Designing a nanobody against Methanofollis thioredoxin

The nanobody covers the surface of Methanofollis thioredoxin around its WCGPC active-site motif, where a tryptophan and a proline lie near loops with accessible backbone and a few charged side chains. All structures and effects on binding described here are computed, not measured.

Target sequence: MDEDLELIRQRKQEALAARIAALRQGVIRVNDLNFTNMIQEHPLLVVDFSAEWCGPCRHLAPVFEGLAAELAGTVSFATCDIDESRGTASSFDIEVVPTIVFFSHGRAVGRLTGAVSGDVLRAHVRKVFELSE

Starting nanobody: QVQLVETGGGLVQAGGSLRLSCAASGSTSSIAYMGWFRQAPGKEREFVATINWSDGSTYYADSVKGRFTISRDNGKNMVYLQMHSLKPEDTAIYYCAAFVYIDESGNGLKRYWGQGTQVTVSS

This is the structural model for those sequences.
Amino acid sequence: MDEDLELIRQRKQEALAARIAALRQGVIRVNDLNFTNMIQEHPLLVVDFSAEWCGPCRHLAPVFEGLAAELAGTVSFATCDIDESRGTASSFDIEVVPTIVFFSHGRAVGRLTGAVSGDVLRAHVRKVFELSE
Amino acid sequence: QVQLVETGGGLVQAGGSLRLSCAASGSTSSIAYMGWFRQAPGKEREFVATINWSDGSTYYADSVKGRFTISRDNGKNMVYLQMHSLKPEDTAIYYCAAFVYIDESGNGLKRYWGQGTQVTVSS
């Protein structure tokens, strides 16, 4: 009984660690230096334009990271700090934080403004990139 | 629309102190944060400090921590930047910023800028 319970706990801990590692690997940082390369290297890319001081941005972050892990291998997810990457933010007229911009094969194909729910973000990603349910 | 007017800039010797003020007017009921940014000659505008308008919590750039203090007076729609231990590297145009909720859900913030005030720190 005690050995079975310890094995169950160990497996849950290992699954959580693997999930955390996958989440960390699924979100890329983009900036003024690497942006052009990133939209070319990632055919389907979702970019969260955010700022460190922004409360709504912090609320979106775990939603964004969760979807990045869910769609790893199919859709790439990135963050861009608008205070650090002002050239990139300006070129897409980012006036609201957070703003999510969708890139398909190097072209902006849609955007969402504000901290949307996971369900809204997931539905929009699937629609914009024409993915199956 | 929000209008922002900065005052308090000027010339000060290194090691000195200066206090900047910013008055917000217009449609101010939805202000979520106010803050300060600065732009040195030939450089991009950079973050200095913000204050959450409702709870007063603050966030600072590493370069100014311990030297600058942001504060607010909600009744007067004023935000202040108290600057101490000023260095020549702090020389810049300082811009007040307001971050206003785009809707009642509080999901996004739009930024408004003031016209700026010059701070010059001589060695």

Numbering is sequential along each chain, with no antibody scheme. Initially, binder F47, T50, Y59 and F99 surround target W53. In CDR3, N107 and L109 make backbone hydrogen bonds to target A115 and V97, while K110 and R111 form salt bridges with target E95 and D83. Each design is made from and compared with the baseline, the best design so far.

T50S, in CDR2, is predicted to bind more weakly. Without threonine's methyl group, the residue hardly reaches target W53, and binder Y33 and Y59 lose hydrogen bonds to target G55 and E52. The methyl probably helps seat the tryptophan.

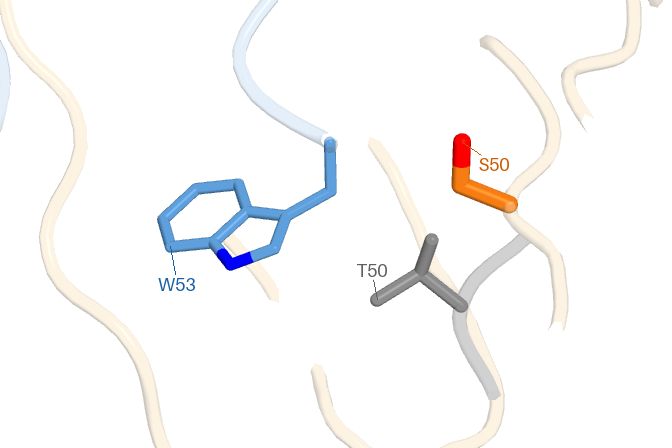
T50S beside target W53, with the old side chain gray, the new one orange and the target blue. Each close-up shows one of several predicted models, with close polar atoms joined by dashes; the text counts only contacts that most of the models share.

N107F with L109F, both in CDR3, is expected to reduce affinity sharply. In the baseline, N107 rests on target G114 and A115, and L109 on target C54 and P56. The variant has no reliable placement, so crowding by the rings is only a guess.

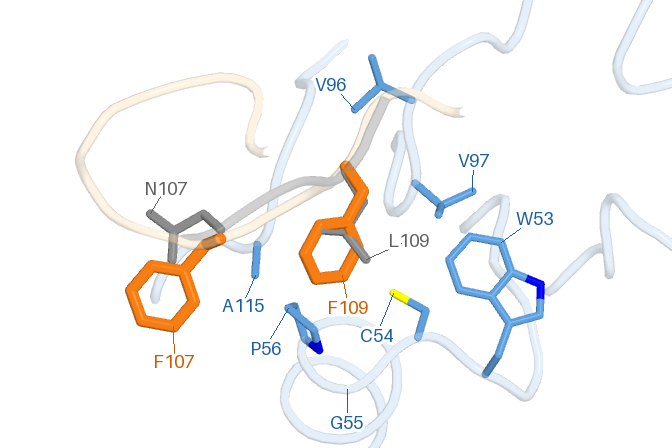
N107F and L109F near target C54, P56, V97 and A115.

Pairing N107F with L109T is also computed to be very unfavorable. Threonine is shorter and more polar than leucine and may cover target P56 poorly, but the binding geometry is uncertain and neither replacement can be blamed alone.

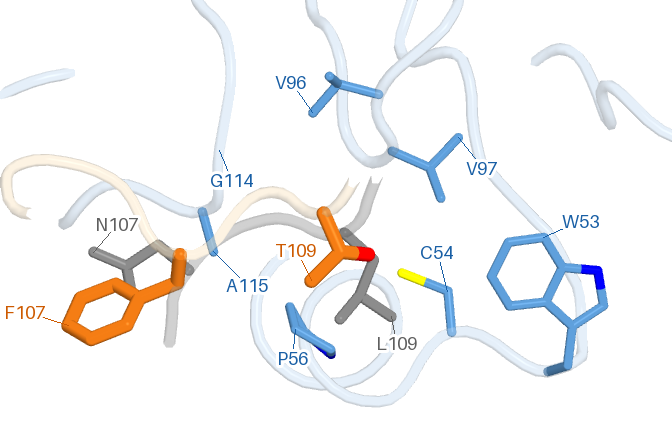
N107F and L109T near target P56, V97, G114 and A115.

L109E alone is predicted to diminish binding greatly, again without a trustworthy pose. A carboxylate in leucine's place would probably have to shed water against target C54 and P56, with no positive partner to compensate.

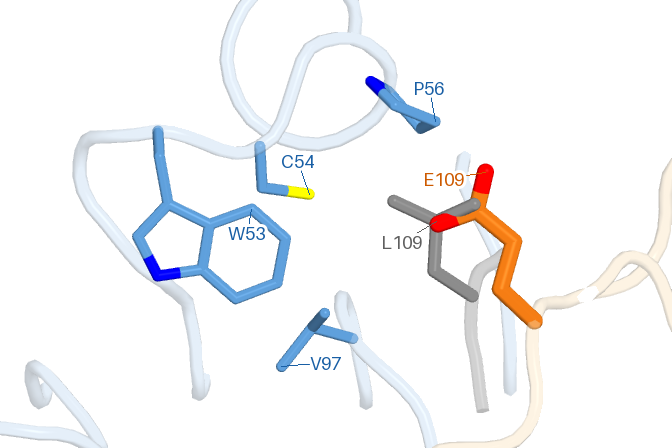
L109E laid onto the earlier design's pose, with target W53, C54, P56 and V97.

G108V is expected to reduce affinity. Glycine only brushes the target, whereas valine presses against target V96 and T113, and binder K110 trades its E95 salt bridge for contact with V96. The added bulk may push the loop out of its preferred position.

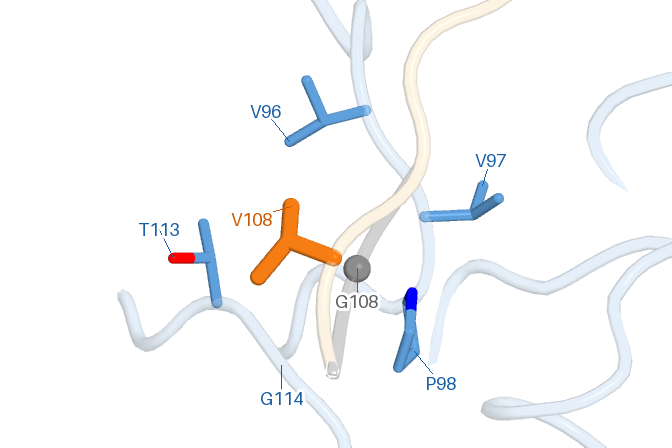
G108V among target V96, P98, T113 and G114.

N107G is predicted to bind more weakly. The backbone hydrogen bond to target A115 survives, but packing on G114 and A115 disappears, suggesting that a side chain here helps by covering the target loop or restraining CDR3.

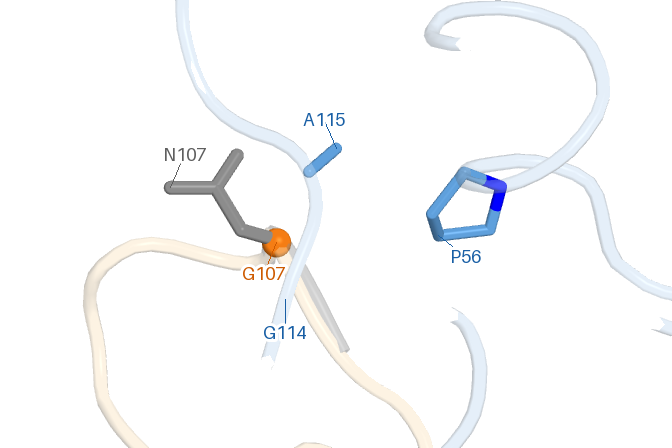
N107G beside target P56, G114 and A115.

F99H with N107S is predicted to boost binding, and both enter the baseline. Histidine keeps a ring against target W53, and serine retains G114 packing and the A115 backbone bond. Binder Y33 gains a hydrogen bond to the W53 backbone, while Y59 switches its hydrogen bond from target E52 to R58. The credit cannot be divided between the two replacements.

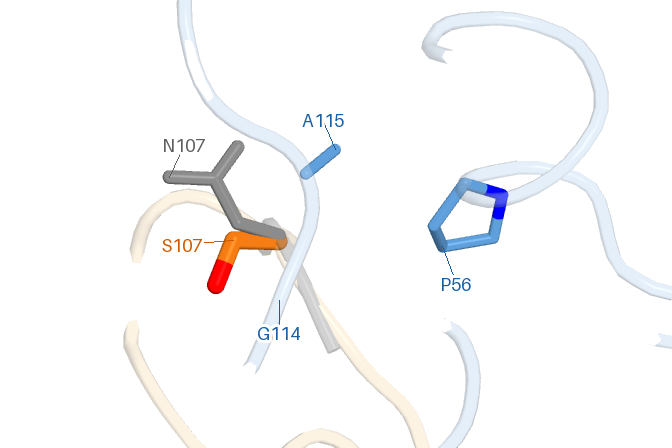
N107S beside target P56, G114 and A115.

L109F by itself is computed to be strongly unfavorable. No dependable complex emerges, but this shows that the ring is harmful even without N107F. The space leucine fills beside target C54 and P56 is probably too tight for it.

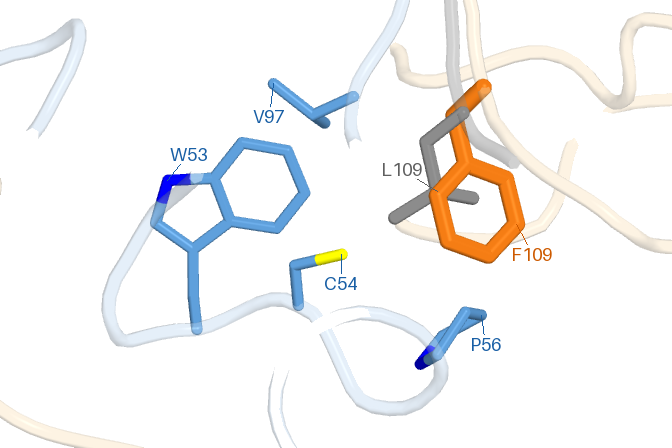
L109F with target W53, C54, P56 and V97.

G108P is predicted to bind far more weakly. Proline gains packing on target G114, but binder Y33 loses its hold on W53, and Y59 its bond to target R58. Together with the valine result, this suggests the loop needs glycine's small size or backbone freedom.

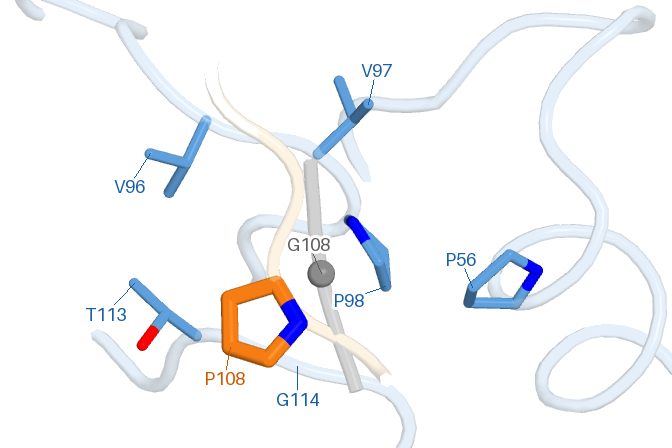
G108P among target P56, V96, P98 and G114.

L109I is expected to reduce affinity. Isoleucine keeps the backbone bond to target V97 and contact with P56, but leans on W53 in place of C54. Binder Y33 loses its W53 packing and both hydrogen bonds, so moving the branch point seems to disturb neighboring contacts.

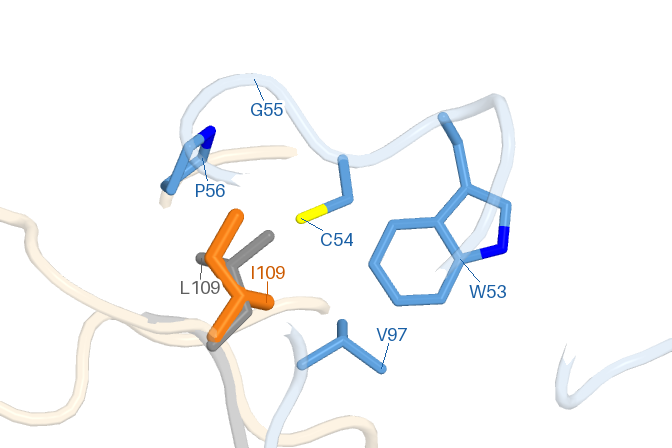
L109I with target W53, C54, G55, P56 and V97.

T28I with L109G is predicted to diminish binding severely, and the pose becomes unreliable. T28, in CDR1, has no steady target contact in the baseline. Removing leucine's side chain is therefore the likelier cause, though this design does not isolate it.

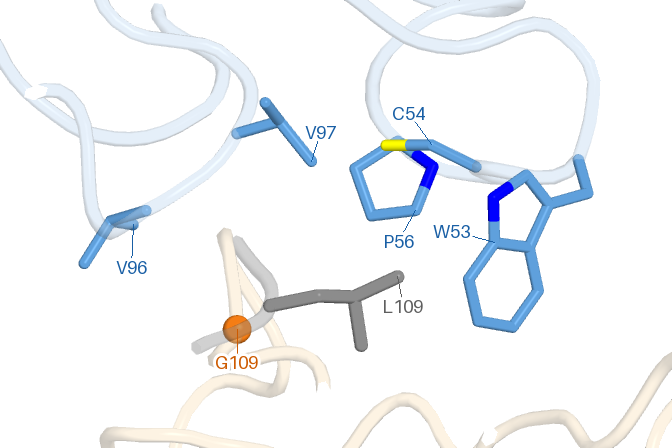
L109G with target W53, C54, P56 and V97.

L109M is computed to be unfavorable. Methionine preserves leucine's contacts and adds target W53, but the nanobody shifts, and its Y33 loses the same interactions as with isoleucine. Shape appears to matter here as well as hydrophobicity.

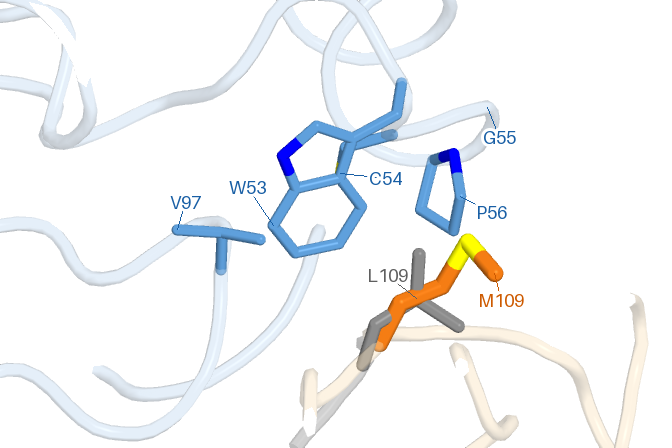
L109M with target W53, C54, G55, P56 and V97.

Y33L with R111K is expected to reduce affinity greatly. Lysine keeps the salt bridge to target D83 and both new residues touch W53, but leucine cannot make tyrosine's hydrogen bonds to the W53 and G55 backbone. Binder F47 and T50 also come off W53, and F37 off D83. Either replacement could contribute to this wider loosening.

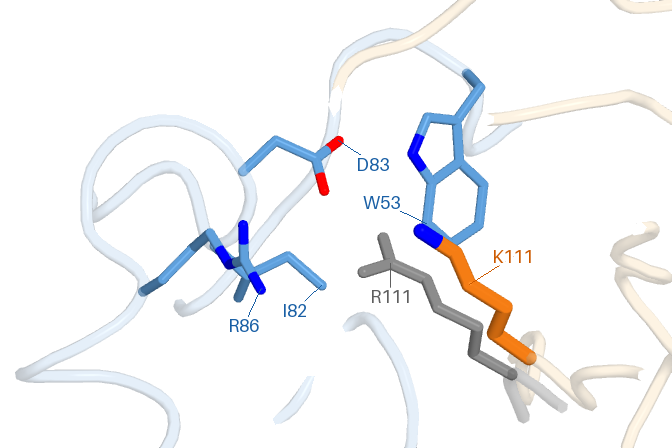
R111K near target W53, I82, D83 and R86.

Y59L leaves predicted binding about the same and is not kept. Leucine still lies against target W53 and exchanges the R58 hydrogen bond for E52 packing, while binder Y33 loses its W53 contacts. The tyrosine hydroxyl at 59 seems dispensable.

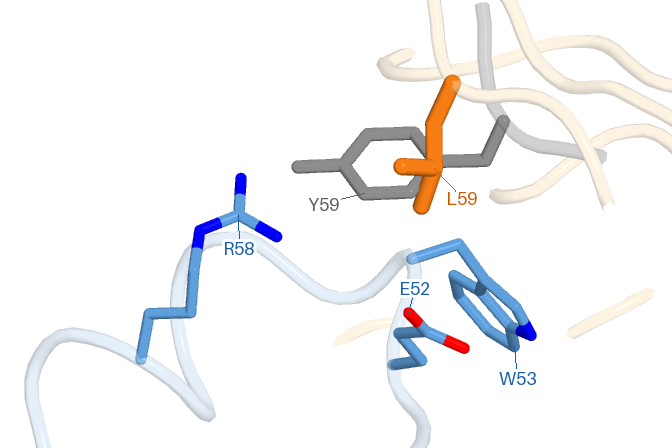
Y59L beside target E52, W53 and R58.

S107I with R111N is predicted to bind much more weakly, with no credible placement. Isoleucine may crowd target G114, where serine fits, and asparagine cannot form arginine's salt bridge to target D83. Their separate effects are unknown.

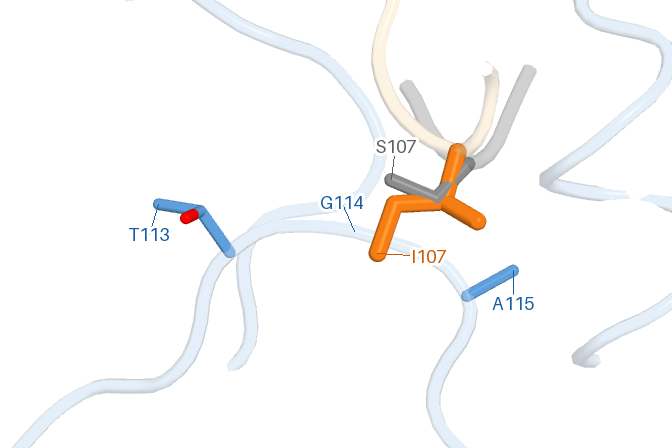
S107I beside target T113, G114 and A115.

R111Y is expected to enhance affinity and joins the baseline. Arginine pairs with target D83 but also sits near the positive target R86. Tyrosine hydrogen-bonds to D83, nestles against target W53, I82 and V97, and adds a backbone bond to E95. Binder R45 is no longer close to R86, though Y59 loses its bond to target R58. A neutral ring with a polar tip plausibly suits this partly nonpolar site while easing repulsion.

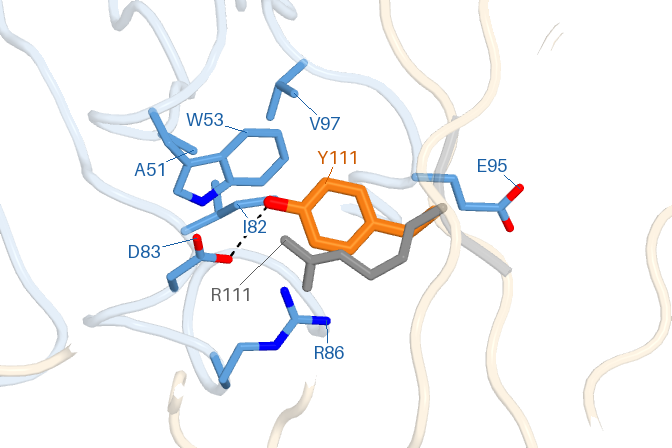
R111Y among target W53, I82, D83, R86, E95 and V97.

A32G, in CDR1, is predicted to bind more tightly and is carried forward. Neither residue touches the target steadily, and the only contact change is that binder L109 leaves target C54. The contacts do not explain this gain.

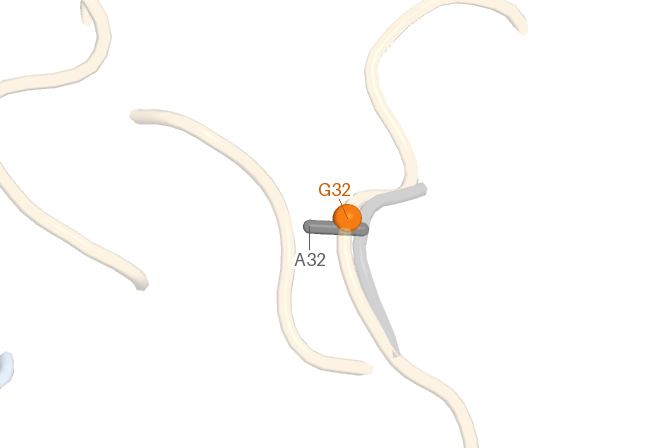
A32G, with no target residue near enough to draw.

H99M is computed to be roughly neutral, so histidine stays. Methionine also lies against target W53, suggesting that a ring is not essential. Binder Y33 loses its bond to the W53 backbone, perhaps offset by Y59 and K110 gaining packing on target E52 and E95.

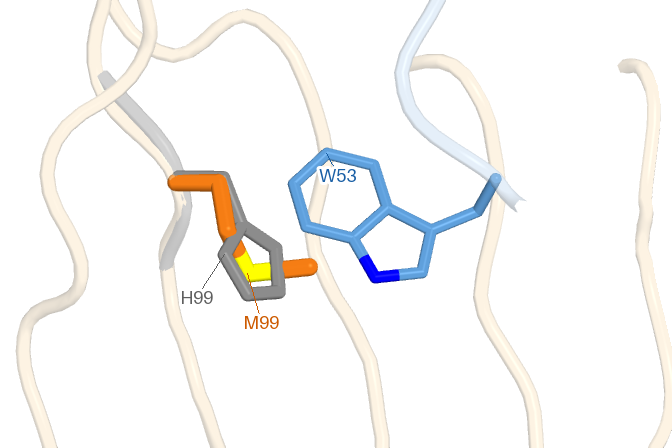
H99M beside target W53.

The best design overall carries A32G, F99H, N107S and R111Y. Its interface is modelled with confidence, and it is predicted to bind far more tightly than the starting nanobody.

Final sequence: QVQLVETGGGLVQAGGSLRLSCAASGSTSSIGYMGWFRQAPGKEREFVATINWSDGSTYYADSVKGRFTISRDNGKNMVYLQMHSLKPEDTAIYYCAAHVYIDESGSGLKYYWGQGTQVTVSS

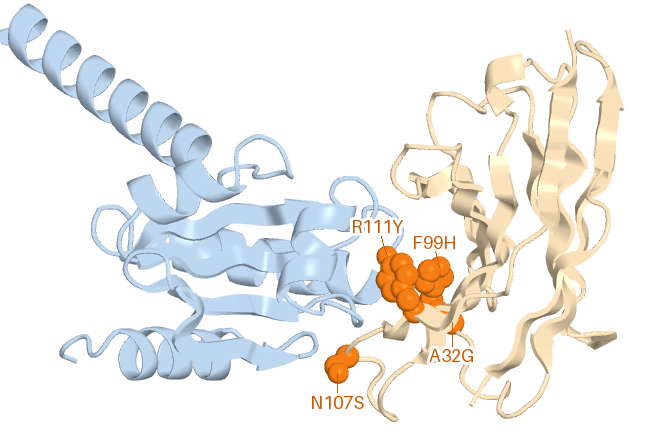
The final complex, with the target pale blue, the binder pale orange and side chains that differ from the start as orange spheres.

The predictions favor a binder that encloses target W53 with Y33, F47, T50, L109, Y111 and the more tolerant positions 59 and 99, where leucine and methionine respectively do about as well. Tyrosine suits 33 and 111, where it both packs and hydrogen-bonds. CDR3 should keep its backbone bonds from 107, 109 and 111 to target A115, V97 and E95, with a small polar residue at 107, glycine at 108, leucine at 109 and lysine at 110 to pair with E95. Glycine is also favored at 32, for unclear reasons. The predictions argue against trimming T50, removing the side chain at 107, enlarging 108 or replacing L109, even conservatively. Bulky residues at 107 are suspect too, although they appear only alongside other replacements.